User: The target is the ligand-binding domain-containing protein of a bacterial AsnC/Lrp transcription regulator family, with sequence: MRAYVFVNVKAGKTKEVAARLRELEGVTAVDPCWGTPDIIAVVSVKTERALNDLVLNRMQKLPGVEHTDTHITLD

The starting design is a 70-residue minibinder: MSEELIEILFAYGEYRMKKDNVEKSATFKTFIRGEFFTAKVTAIDEGNERSYDVEVFDENGIFQASRILR

In silico complex, binder last:
């Protein structure tokens, strides 16, 4: 399954958080943006359980991450 | 424009409408992979259902694709 995770970070932390997101298993692309959101991450995992684990236990725990919103696709 | 980036921008447009709590329509600009893109989003309310018509344009204002998201 594929999802887009919209990530908001503390001011000045975009580059650092983007680098850390790229290291996570299941994250296939990381695109810093200007404005809202600060980063768009593309994730590809096998199950909804794996997606929740990646988002809740990995992405949201990274220093500098303030908020995430997940958009699940059917592809 | 790549198919992947178009899909990202569709998702981006819906996200921004919801995040900014926009009722009818808005135009959002973002900078991704070294280029500016525009997502023009219109909310469509039909009974109890809300959907979003997302139009994606490149940095020159050229229409690339559109999709209705539910």
């Amino acid at each position: 399954m594929r999802a887009y995770v919209f990530v908001n970070v503390k001011a000045g932390k975009t580059k650092e958080v983007a680098a850390r997101l790229r290291e996570l298993e299941g994250v296939t692309a990381v695109d810093p943006c200007w404005g809202t959101p600060d980063i768009i991450a593309v994730v590809s995992v096998k199950t909804e359980r794996a997606l929740n684990d990646l988002v809740l236990n990995r992405m949201q725990k990274l220093p500098g991450v303030e908020h995430t919103d997940t958009h699940i696709t059917l592809d | 424009m790549s198919e992947e980036l178009i899909e990202i921008l569709f998702a981006y447009g819906e996200y921004r409408m919801k995040k900014d709590n926009v009722e009818k329509s808005a135009t959002f600009k973002t900078f991704i992979r070294g280029e500016f893109f525009t997502a023009k989003v219109t909310a469509i309310d039909e009974g109890n259902e809300r959907s979003y018509d997302v139009e994606v344009f490149d940095e020159n204002g050229i229409f690339q694709a559109s999709r209705i998201l539910r």

Where do they meet?

Model: All structures and binding outcomes here are computed from models of the complex, not measured. The binder's first helix lies across target strand residues Y4, F6, I40, V42 and H71 and reaches loop residues T36 and P37. Binder positions 31 to 36, spanning two strands and a loop, meet target D31, C33 and W34.

User: What does Y to D at position 15 of the binder do?

Model: It is predicted to impair binding. This helix tyrosine rests against target F6, T36, P37 and D69 and hydrogen-bonds to N8. The variant cannot be placed reliably, but aspartate probably leaves a gap and brings negative charge near D69.

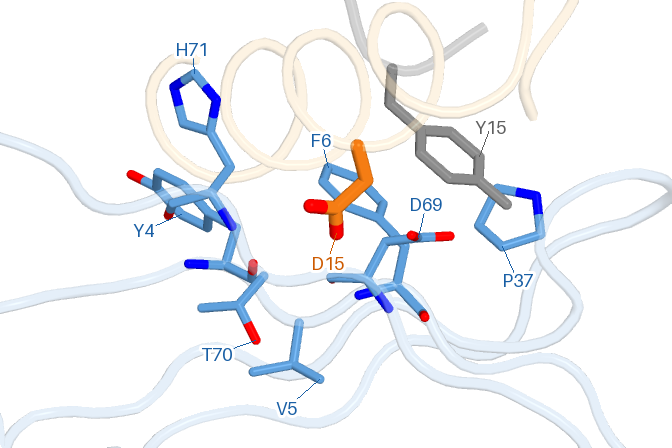
Y to D at position 15, overlaid on the earlier pose, with the old side chain gray, the new orange, and target residues including F6, P37 and D69 blue. Only one of the repeated predictions is pictured each time, with dashes for its possible hydrogen bonds; the text goes by what most predictions agree on, which may be fewer bonds.

User: And Y to L at position 15 with F to L at position 31?

Model: The pair scores below the parent sequence, the best design so far. No dependable pose emerges. Binder F31, in the first strand, normally leans on target W34, so losing either aromatic ring could be responsible.

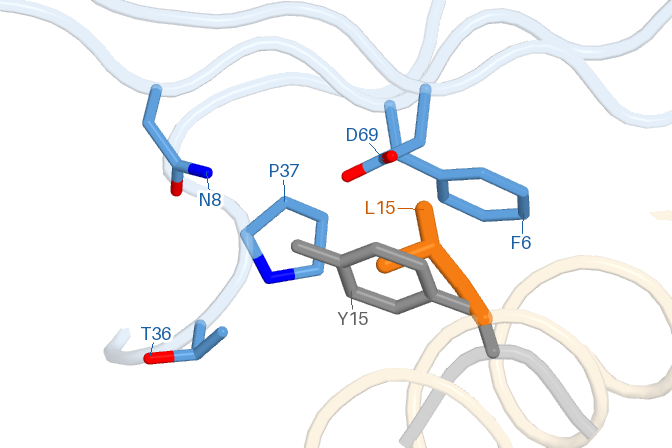
Y to L at position 15, overlaid on the earlier pose near target F6, T36 and P37.

User: What about F to Y at position 36?

Model: Predicted binding is about the same, so F36 stays. This second-strand phenylalanine sits against target W34, whereas tyrosine only grazes it, suggesting that close contact here matters little.

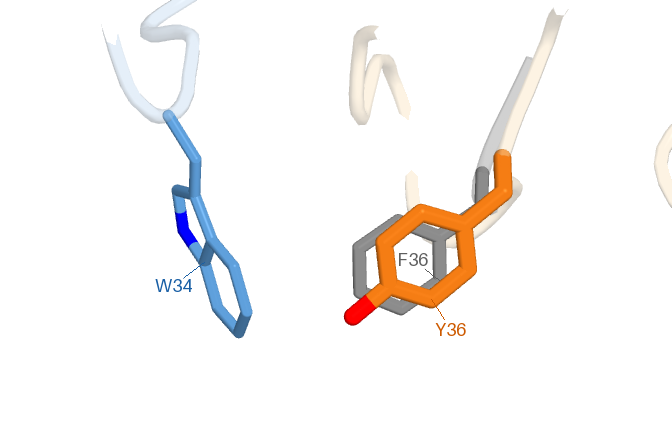
F to Y at position 36 beside target W34.

User: How does T to I at position 30 fare?

Model: The modelled interface improves greatly, and I30 enters the parent sequence. Threonine in the first strand only brushes target C33 and W34. Isoleucine settles against C33, and binder F31 gains a backbone-to-backbone hydrogen bond with W34. A larger, nonpolar, strand-favoring side chain plausibly holds this strand against the target loop.

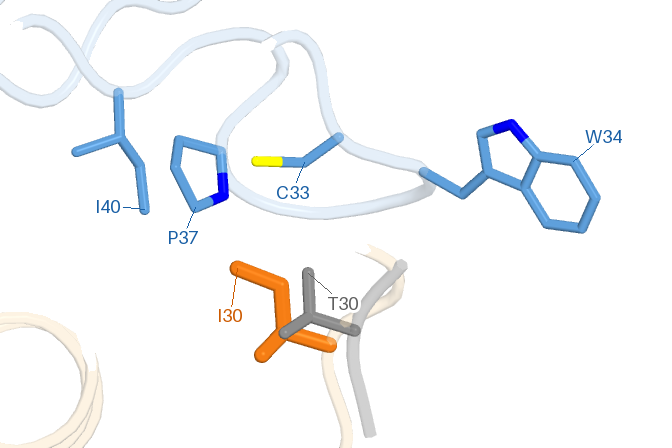
T to I at position 30 near target C33 and W34.

User: Next, R to I at position 16 with F to Y at position 31?

Model: This variant is predicted to bind far more weakly. In the parent, helix residue R16 touches target T36, and F31 lies against target W34. The variant's placement is uncertain, so contacts cannot show which substitution is responsible.

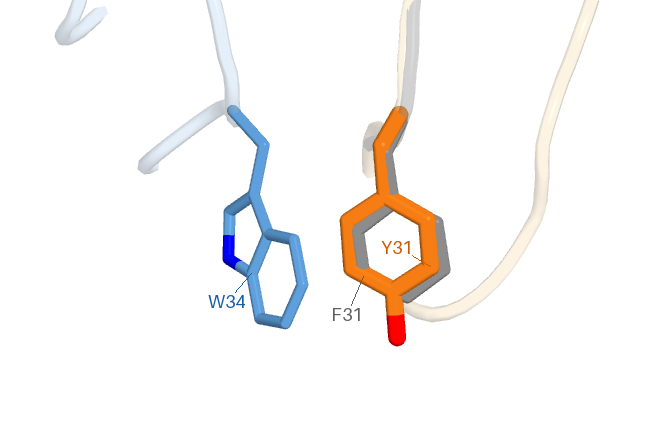
F to Y at position 31 beside target W34.

User: What follows from Y to L at position 12?

Model: The predicted effect is strongly negative. Leucine keeps this helix position's contact with target P37 and adds I40, while binder R16 gains a hydrogen bond to the target's T36 backbone. However, binder E14 loses its hydrogen bond to target H71, and I30 leaves target C33. The ring may help seat helix and strand together.

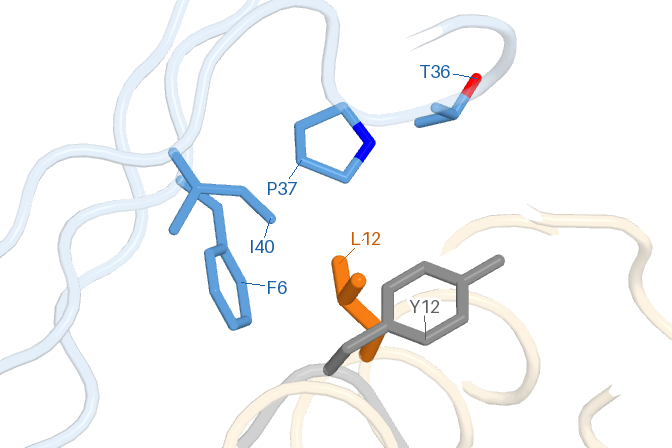
Y to L at position 12 near target P37 and I40.

User: And R to A at position 33?

Model: The modelled interface deteriorates. The loop arginine forms a salt bridge with target D31, which alanine hardly reaches. Binder E4 picks up target R2 and Y4, but binder I8 and I32 lose target V42 and C33 respectively, and F31 loses its backbone bond. The charge pair probably anchors this region.

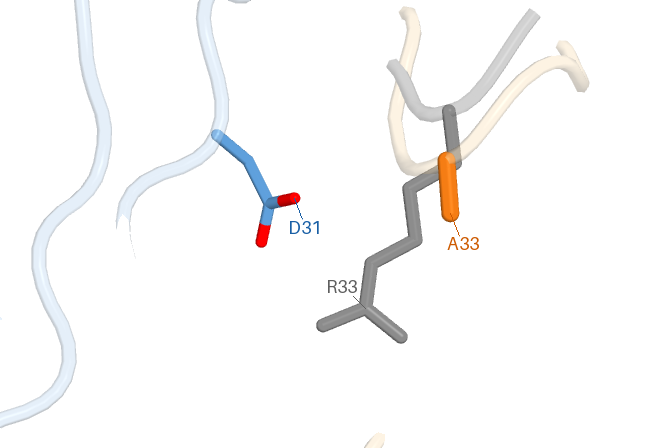
R to A at position 33 beside target D31.

User: What about E to Y at position 14 with E to R at position 35?

Model: This step is predicted to improve binding, and both substitutions carry forward. On the helix, tyrosine packing replaces glutamate's hydrogen bond to target H71. Binder Y12 gains target I40, while A11 loses H71. Position 35 has no lasting target contact either way, so ring packing is a plausible explanation, though the pair also makes the binder less negative.

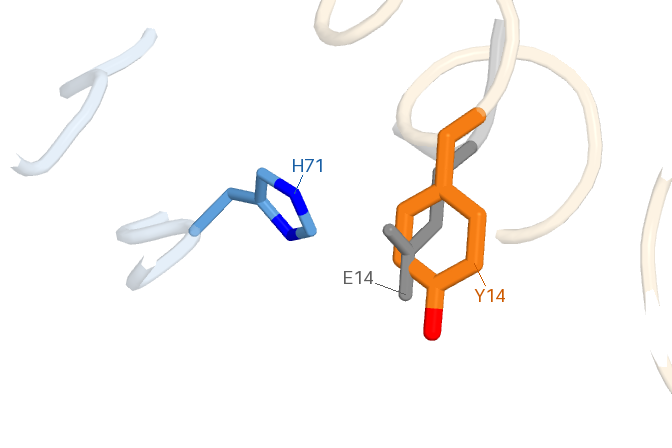
E to Y at position 14 beside target H71.

User: How about E to T at position 7 with I to V at position 32?

Model: Together they score far below the parent sequence. T7 meets target Y4 more closely than glutamate, V32 retains target D31 and C33, and binder R67 gains a salt bridge to target D75. Binder Y12 loses target I40, but the contacts do not readily explain so large a drop.

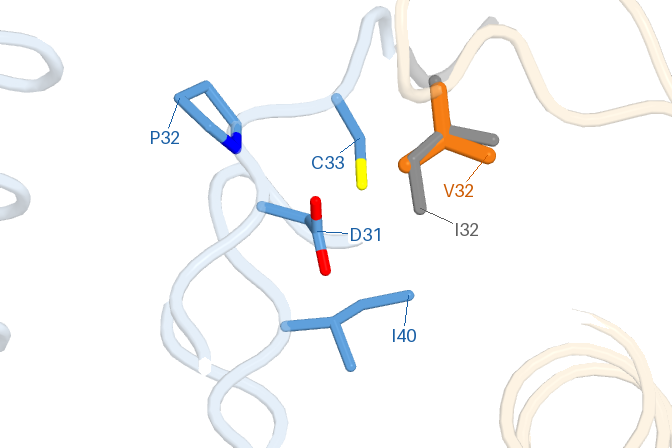
I to V at position 32 near target D31 and C33.

User: What does F to M at position 31 do?

Model: It is predicted to impair binding severely. Methionine still touches target W34, but the backbone hydrogen bond disappears, as do binder Y15's contact with target T36 and I32's with target C33. The rigid phenyl ring probably positions the strand better than a flexible chain.

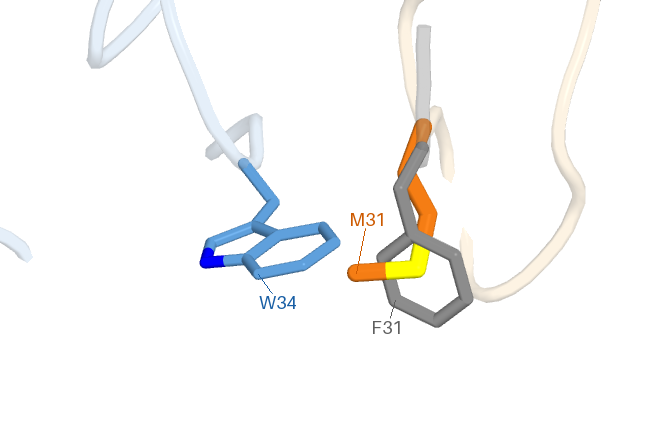
F to M at position 31 beside target W34.

User: And Y to H at position 12 with I to S at position 32?

Model: The predicted effect is negative. Both new residues hydrogen-bond to target D31, with position 12 leaving target P37 and position 32 leaving target C33. The binder shifts, moving its I8 from target Y4, I40 and V42 to A29 and D31. The polar bonds apparently fail to repay the lost packing.

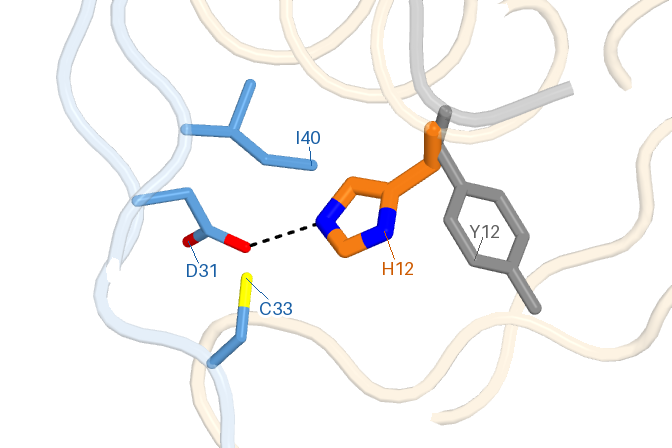
Y to H at position 12 near target D31 and I40, with the old binder overlaid on the new pose.

User: What about Y to E at position 14 with D to E at position 45?

Model: This design is predicted to bind more weakly. E14 touches and hydrogen-bonds to target H71, but binder Y12 loses target I40. Position 45, in the second strand, makes no stable target contact. With R35 still present, this supports a role for Y14 without fully isolating it.

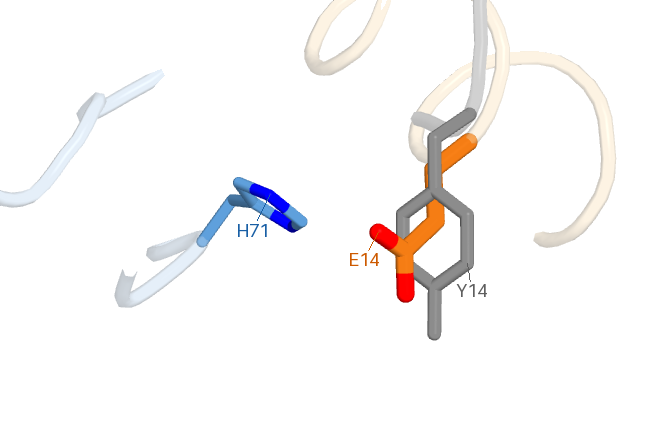
Y to E at position 14 beside target H71.

User: How does Y to F at position 12 fare?

Model: It scores about level with the parent sequence, which keeps Y12. Phenylalanine holds target P37 although it loses I40, suggesting that the hydroxyl is dispensable.

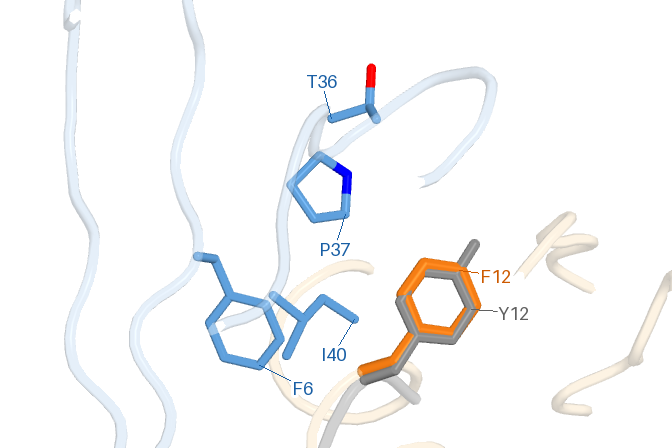
Y to F at position 12 near target P37 and I40.

User: And Y to R at position 12?

Model: The modelled interface deteriorates sharply. Arginine leaves target P37, forms a salt bridge with D31 and touches C33 and I40. The binder moves, again pulling its I8 off target Y4, I40 and V42. Attraction to D31 from here seems to draw the helix out of place.

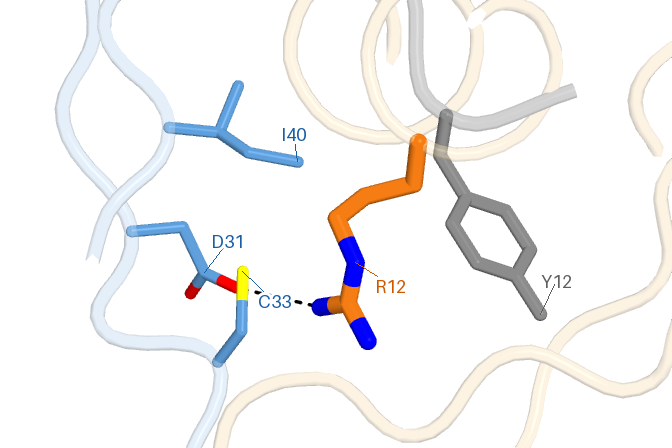
Y to R at position 12 near target D31, C33 and I40, with the old binder overlaid on the new pose.

User: What follows from Y to M at position 15?

Model: Much weaker binding is predicted. Methionine keeps target F6 and P37 but loses T36 and D69. The pose changes, with binder I8 trading target Y4 and V42 for A29, V30 and D31, and binder K19 losing target T36. As with aspartate and leucine, tyrosine's broad ring appears hard to replace.

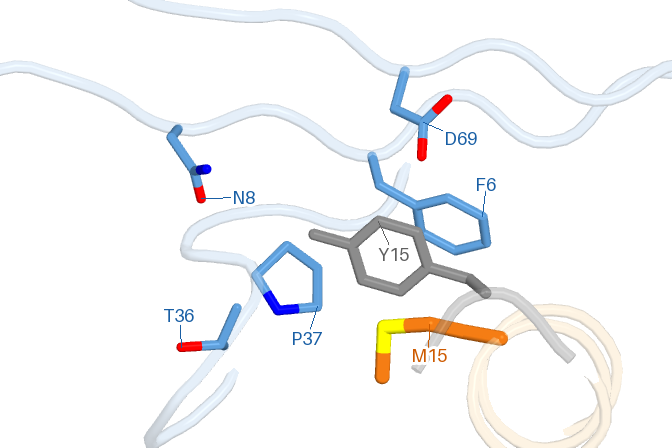
Y to M at position 15 near target F6, T36, P37 and D69.

User: Next, A to R at position 11 with R to L at position 16?

Model: This step scores far below the parent sequence. In the parent's helix, A11 sits against target Y4 and R16 only skims target T36. Arginine may crowd Y4, but the variant has no trustworthy pose, and both pairs that replace R16 fare badly, so either substitution could matter.

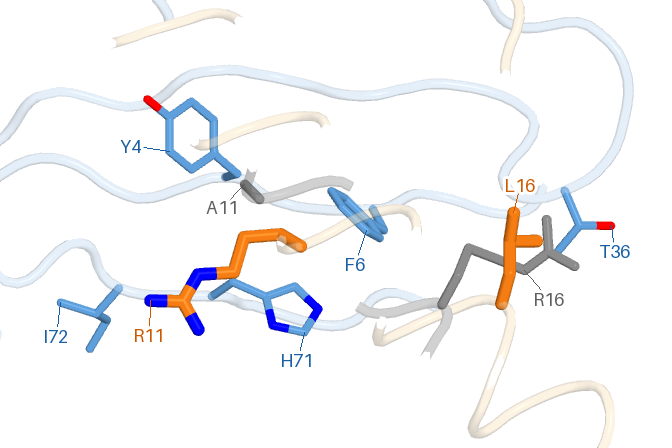
A to R at position 11 and R to L at position 16 near target Y4, T36 and H71.

User: And I to M at position 32 with R to K at position 67?

Model: The pair is predicted to bind more tightly, and both are kept. M32 retains target D31 but loses C33, while position 67, in the fourth strand, has no persistent target contact before or after. The contacts do not explain the gain, and neither substitution can be credited alone.

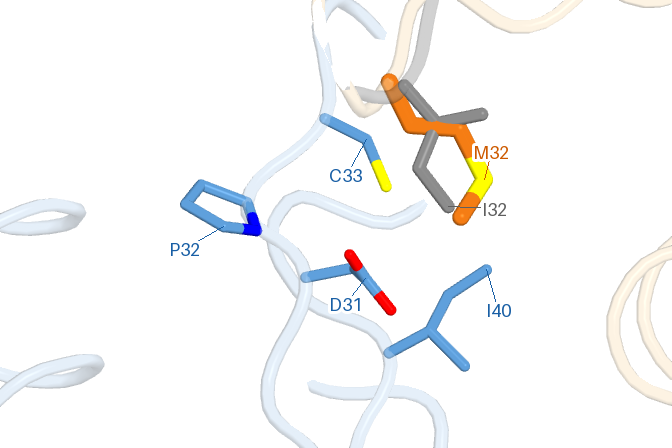
I to M at position 32 near target D31 and C33.

User: Which design is best overall?

Model: The one carrying I30, Y14, R35, M32 and K67 scores far above the start, with a confidently modelled interface: MSEELIEILFAYGYYRMKKDNVEKSATFKIFMRGRFFTAKVTAIDEGNERSYDVEVFDENGIFQASKILR

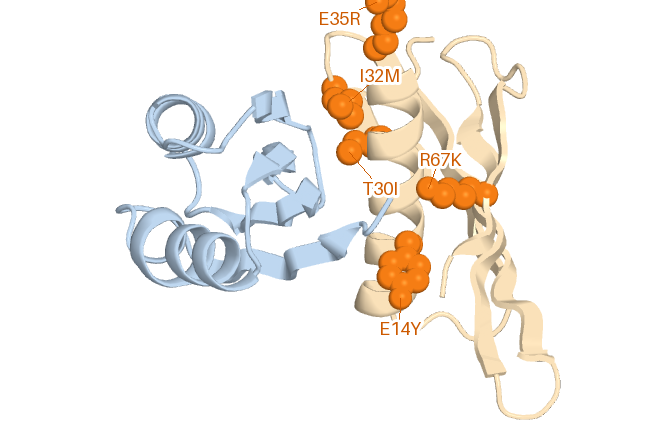
The final complex, with the target pale blue, the binder pale orange and side chains that differ from the start as orange spheres.

User: What does this target want from a binder?

Model: On the binder's helix, the predictions favor nonpolar I8 against target Y4, I40 and V42, tyrosine or phenylalanine at 12 against target P37, and Y15 spanning target F6, T36, P37 and D69. Tyrosine at 14 probably helps against target H71, and position 11 may need to stay small.

Along the binder's strand and loop, they favor hydrophobic I30 on target C33, F31 against target W34 with their backbones hydrogen-bonded, and positive R33 paired with target D31. Position 32 accommodates isoleucine or methionine, and 36 phenylalanine or tyrosine.

They disfavor removing the rings at 12, 15 or 31, losing the R33 salt bridge, and placing a polar partner for target D31 at position 12, where the new bond accompanies a displaced helix.